Q: The target is the bacterial head-to-tail stopper.

Target sequence: MTALPRALASIFANPIMARDATLFPGGAGTGTPLRVIARLPDDVTTFAGARVLSDTLVVDMLVSSAPNLAPGDRIDMDGSSYTVQGEPVRDTERLIWTAELVPA

Starting minibinder: NPPPSIATFRRQAAQFEDEEARRDAEEAVDAFEDFLRDAGFTEDDFTPDELQRLFDLMISSGRYREAMARRRAQ

The two are predicted to dock like this:
Amino acid sequence: MTALPRALASIFANPIMARDATLFPGGAGTGTPLRVIARLPDDVTTFAGARVLSDTLVVDMLVSSAPNLAPGDRIDMDGSSYTVQGEPVRDTERLIWTAELVPA
Amino acid sequence: NPPPSIATFRRQAAQFEDEEARRDAEEAVDAFEDFLRDAGFTEDDFTPDELQRLFDLMISSGRYREAMARRRAQ
């Protein structure tokens, strides 16, 4: 077995690479701790001179931390609340969720 | 095309024309090496594709978090 799952867990635990969040399945309950990596915005030619019209944010997280991640789940981070928009995407090895978040 | 490796990442970083971009890229390679060492891994623990995936994941977030931290500075 490769070391990849352990290395990914280390990345998400690393305070320089990831940040704390709280997951609320279905938008309710007390929430569970979650570590996320917020991706840099995709490059667009006008990105630096204009704001992206969408308030969406793309985040990665371990599948093991949110095995049932689904549209409508809430994620709180950095003092703001977000909702998972659309179906989260799993990587080919089923280790990482990638999700689009919109402000709640 | 040489396979992904720390040496390849460092060579690619050194080729940036813009000095600030080059420094950022070299710092990212340094941070990746530090991450592997601190977490108890070596480059040989991974296939080249796995190494590339780990590096890409790290750099996708490191600059974002550093920019946010700088905006929050003192």
């Amino acid at each position: 077995m490769t070391a990849l799952p352990r290395a990914l867990a280390s990345i998400f635990a690393n305070p320089i690479m990831a940040r704390d969040a709280t997951l609320f399945p279905g938008g309710a309950g007390t929430g569970t701790p979650l570590r996320v990596i917020a991706r840099l915005p995709d490059d667009v030619t006008t990105f630096a001179g204009a704001r992206v019209l969408s308030d969406t944010l793309v985040v990665d997280m371990l599948v093991s931390s949110a095995p049932n991640l689904a549209p409508g789940d809430r994620i709180d981070m950095d003092g703001s609340s977000y909702t998972v928009q659309g179906e989260p995407v799993r990587d080919t090895e089923r280790l990482i969720w990638t999700a689009e978040l919109v402000p709640a | 095309n040489p396979p992904p490796s720390i040496a390849t990442f460092r060579r690619q970083a050194a080729q940036f024309e813009d000095e600030e971009a080059r420094r950022d890229a070299e710092e990212a390679v340094d941070a990746f090496e530090d991450f592997l060492r601190d977490a108890g891994f070596t480059e040989d623990d991974f296939t080249p594709d796995e190494l590339q995936r780990l590096f890409d994941l790290m750099i996708s977030s490191g600059r974002y978090r550093e920019a946010m931290a700088r905006r929050r500075a003192q």

A: All structures and binding effects discussed here are inferred by computation, not observed.

Q: What does the binder substitution R53K do?

A: R53, on helix 3, forms salt bridges with target D91 and E93. Predicted binding is improved, and R53K enters the parent sequence. Lysine keeps both bridges, so the contacts leave the gain unexplained.

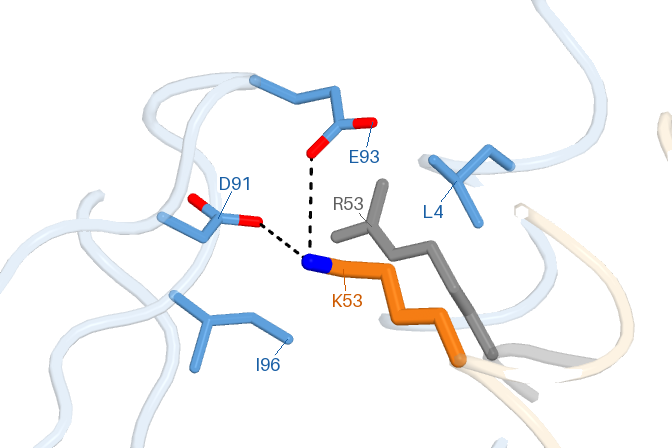
R53K near target D91 and E93, with the old side chain gray, the new one orange and target residues blue. Dashes in these pictures mark polar contacts in a single prediction; the text follows the consensus of the predictions, so the two can differ.

Q: What about F46M, in the binder's loop?

A: F46 rests against target A3 and A7. Predicted affinity falls. Methionine only grazes target T2, L4 and A7, perhaps fitting this surface less snugly than the ring.

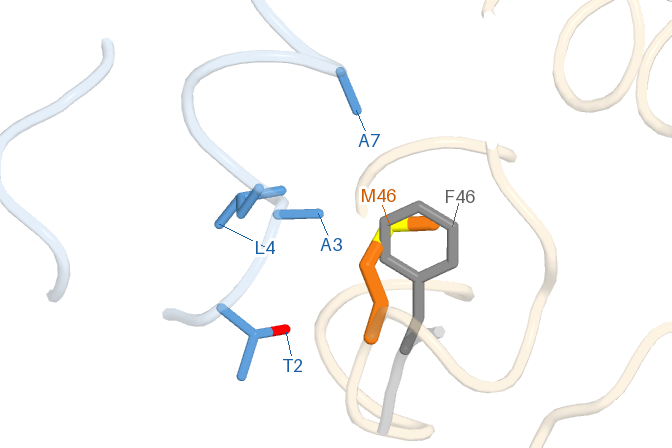
F46M beside target T2, A3, L4 and A7.

Q: And E50W, on helix 3?

A: E50 touches target L4. The substitution is predicted to be strongly deleterious. Tryptophan also reaches target L8, D91, E93 and I96, but binder K53 loses both salt bridges, which probably outweighs the added packing.

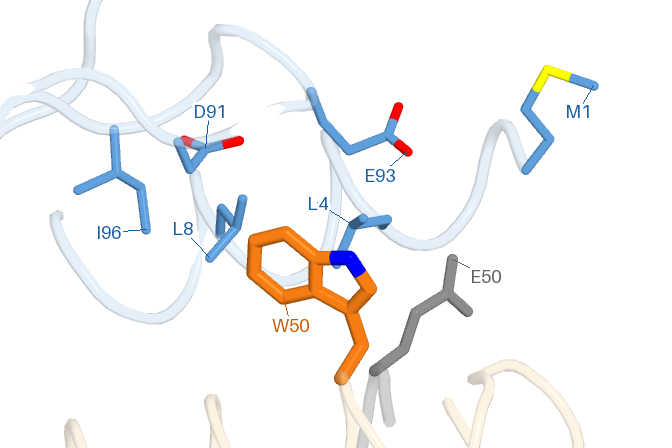
E50W with target L4, L8, D91, E93 and I96.

Q: How does D34E fare?

A: D34, on helix 2, has no lasting contact with the target. Predicted binding is unchanged, so the parent sequence stands. Glutamate keeps the charge and likewise finds no partner.

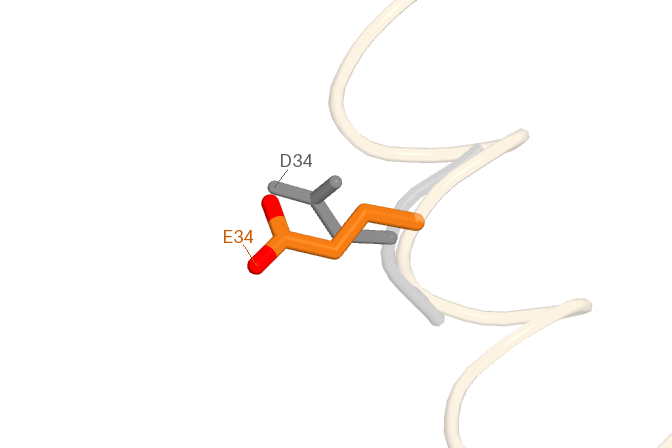
D34E, with no target residue close enough to draw.

Q: What happens with G62L?

A: G62, on helix 3, makes no stable target contact. Predicted affinity rises, and G62L is carried forward. Leucine meets target M17, and the binder shifts, bringing its Y64 against target R19, A38 and R39. Both the hydrophobic contact and the repositioning may contribute.

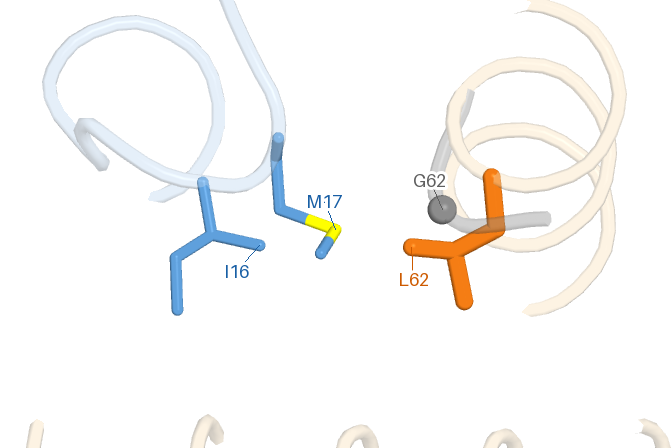
G62L beside target I16 and M17.

Q: And F41Y, in the loop?

A: F41 lies against target A3, R6 and A7. This design is much less likely to bind, by the model. Tyrosine keeps those neighbours, while binder L57 loses target F12. The added hydroxyl may be poorly accommodated, though the contacts do not clearly explain so large an effect.

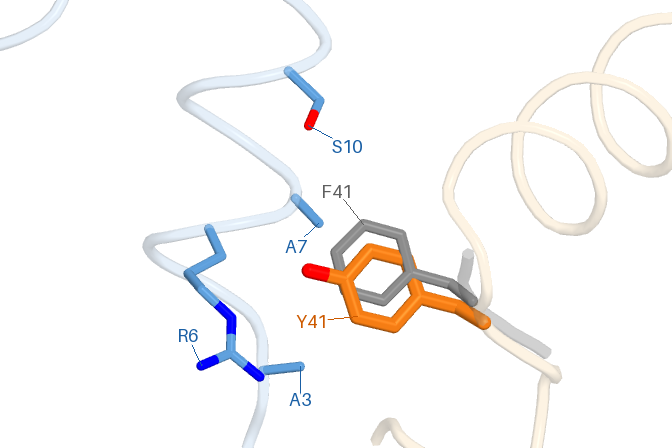
F41Y with target A3, R6, A7 and S10.

Q: What does R71L do?

A: R71, near the end of helix 3, has no steady partner on the target. The substitution is predicted to be neutral and is not kept. Leucine does not engage the target either.

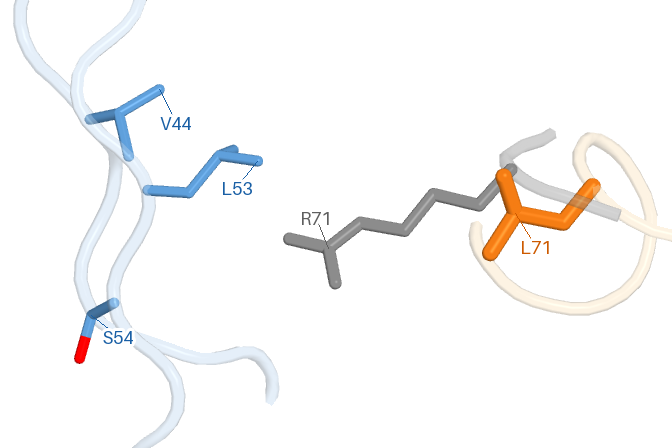
R71L with target V44, L53 and S54.

Q: How about L57Y, on the same helix?

A: Binder L57 nestles among target I11, F12, I37 and D60. Predicted binding is greatly reduced. Tyrosine touches target L8, D60 and I96 but leaves the original hydrophobic partners, suggesting it is too large or polar for that pocket.

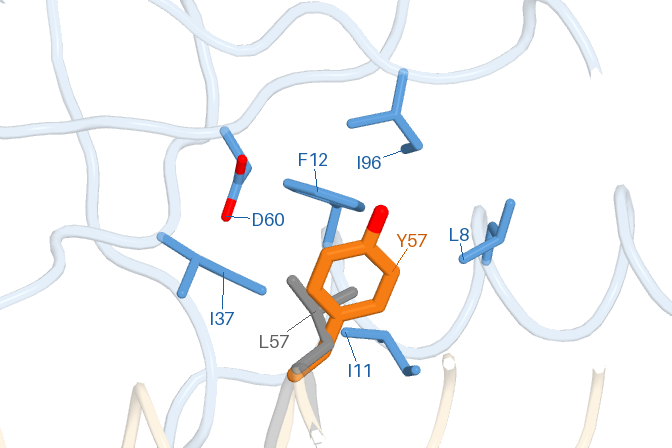
L57Y among target L8, I11, F12, I37, D60 and I96.

Q: What comes of reversing a charge with E50K?

A: E50 leans on target L4. The change is predicted to diminish binding. Lysine retains that contact and adds a salt bridge to target E93. It might compete with binder K53 there, although K53's bridges persist, so the cause is uncertain.

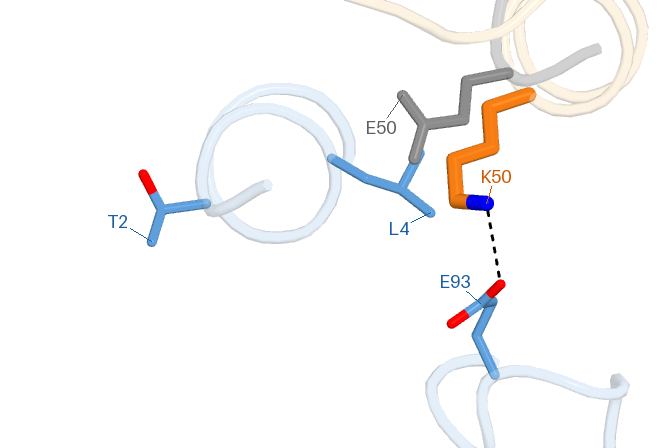
E50K near target T2, L4 and E93.

Q: And F46L?

A: In the parent sequence, F46 now covers target A3, L4 and A7. Predicted affinity holds about level, and phenylalanine stays. Leucine touches only target A3, and binder L57 loses target F12. The contacts do not explain why leucine is tolerated when methionine is not.

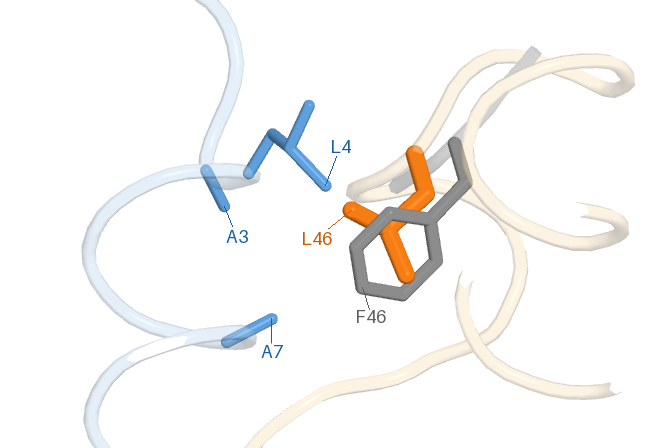
F46L beside target A3, L4 and A7.

Q: What about R65L, on helix 3?

A: R65 touches target I16 and hydrogen-bonds to its backbone, while sitting near the similarly charged target R19. The substitution is predicted to boost binding greatly and joins the parent sequence. Leucine loses the hydrogen bond but stays against I16. Binder D24 and E27 now reach I16 too, and binder A28 meets target M17, though some contacts elsewhere are lost. Relieving charge repulsion while keeping nonpolar packing is a plausible reason.

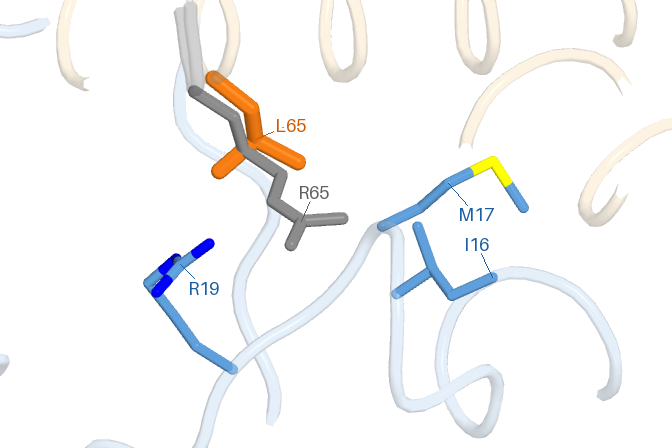
R65L with target I16, M17 and R19.

Q: How does S61F turn out?

A: S61, on helix 3, sits against target M17 and hydrogen-bonds to its backbone. Predicted affinity falls sharply. Phenylalanine contacts target I16 and M17 without that bond, and binder L57 loses target F12, I37 and D60. The ring probably props open a closely fitting region.

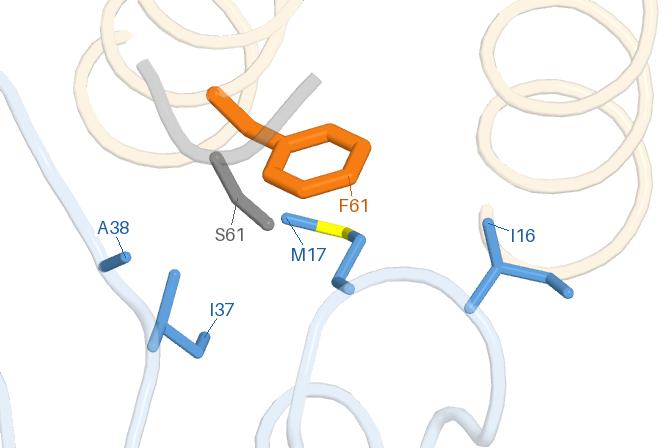
S61F among target I16, M17, I37 and A38.

Q: And R71Q?

A: R71 now just brushes target L53. Predicted binding is essentially unchanged, and arginine remains. Glutamine makes no lasting contact, again suggesting that this position matters little.

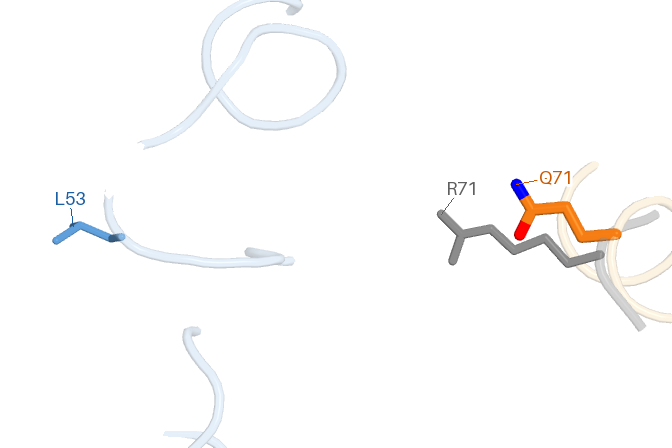
R71Q near target L53.

Q: What does A28F do, on helix 2?

A: A28 contacts target M17. By the model, the design is less likely to bind. Phenylalanine reaches target N14 as well as M17, but binder L57 loses target I11, and binder S61 loses its packing against M17. The extra bulk seems to disturb the central fit.

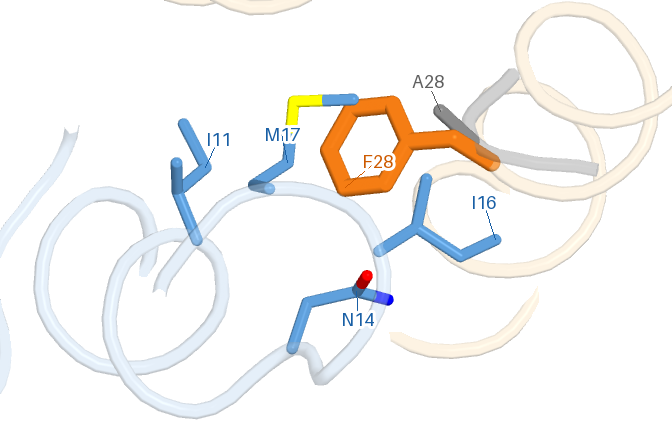
A28F with target I11, N14, I16 and M17.

Q: How about E50R?

A: E50 still rests on target L4. This is predicted to be neutral, so glutamate stays. Arginine keeps that contact and forms a salt bridge with target E93, while binder K53 loses its own bridge to E93. The exchange may simply cancel out.

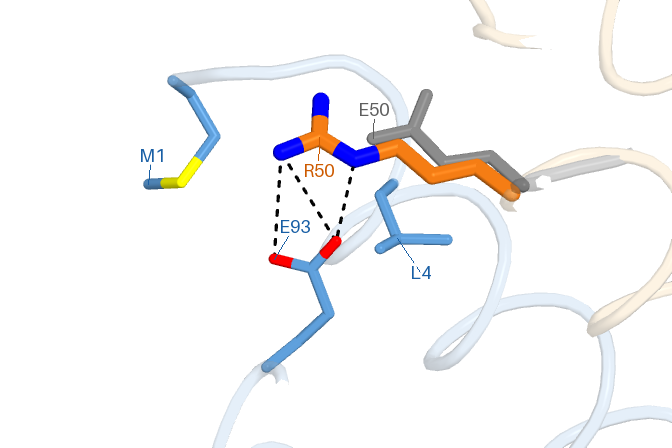
E50R near target M1, L4 and E93.

Q: What happens with K53N?

A: K53 pairs with the negative charges of target D91 and E93. Predicted binding is severely reduced. Asparagine, shorter and uncharged, holds neither, and binder D24, E27 and A28 also lose their target contacts. The missing salt bridges are the likely cause.

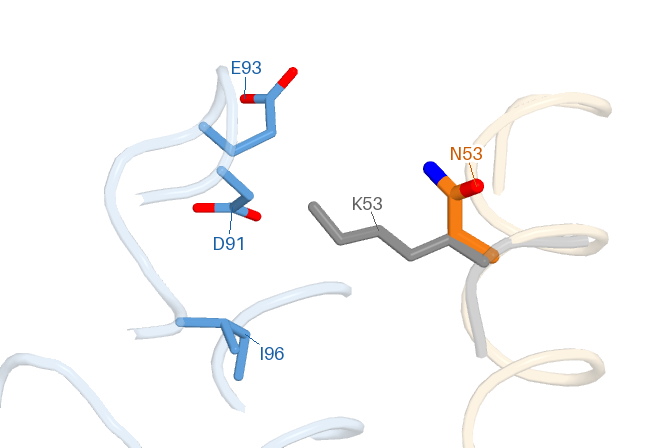
K53N with target D91, E93 and I96.

Q: And Y64K, on helix 3?

A: Y64 lies across the target's A38, R39, L40 and L57. The substitution is predicted to be deleterious. Lysine keeps all but target L57, and binder S60 loses target R39. A flat ring probably covers this surface better, and a positive charge may be unwelcome beside R39.

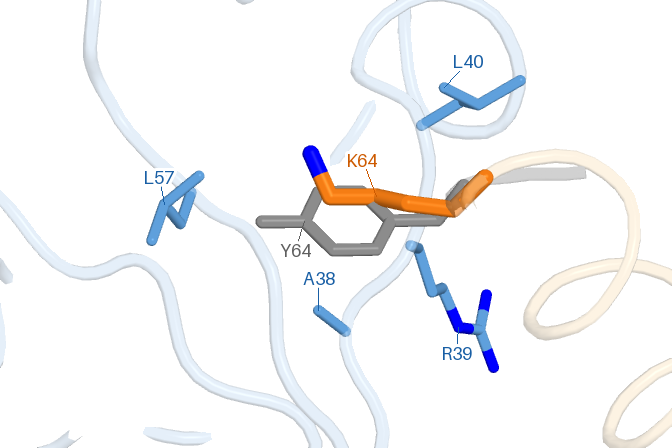
Y64K beside target A38, R39, L40 and L57.

Q: Which design is best overall?

A: It is R53K+G62L+R65L, with predicted binding greatly improved over the start and a confidently modelled interface.

Its sequence: NPPPSIATFRRQAAQFEDEEARRDAEEAVDAFEDFLRDAGFTEDDFTPDELQKLFDLMISSLRYLEAMARRRAQ

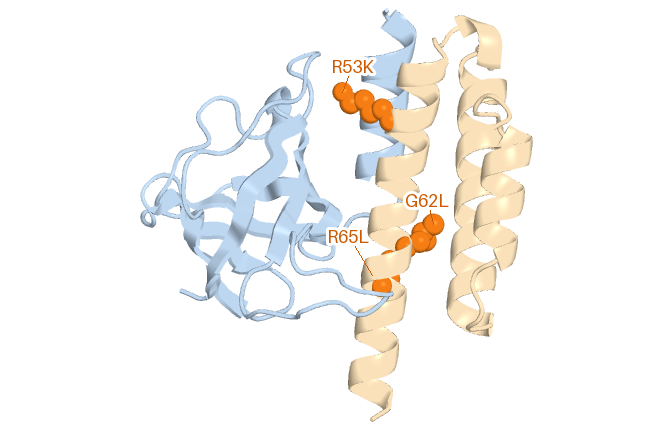
The whole complex, with the target pale blue, the binder pale orange and the R53K+G62L+R65L side chains as orange spheres.

Q: What does this target want from a binder?

A: The predictions favor an interface carried by binder helix 3. Its L54, L57 and M58 cover the hydrophobic surface around target I11, with leucine preferred to tyrosine at binder position 57. Leucines at binder positions 62 and 65 suit target M17 and I16. Binder position 53 needs a long, positive side chain for target D91 and E93, preferably lysine. A small hydrogen-bonding residue suits binder position 61, and an aromatic ring suits 64. In the binder's loop, phenylalanine is favored at 41, and phenylalanine or leucine at 46.

The predictions disfavor bulky rings at binder positions 28, 50 and 61, and positive charges at 64 and 65, near the target's arginines. An extra salt bridge from binder position 50 brings no predicted gain, nor do the substitutions tried at the peripheral positions 34 and 71. New contacts appear most useful when they leave binder K53's salt bridges and binder L57's packing intact.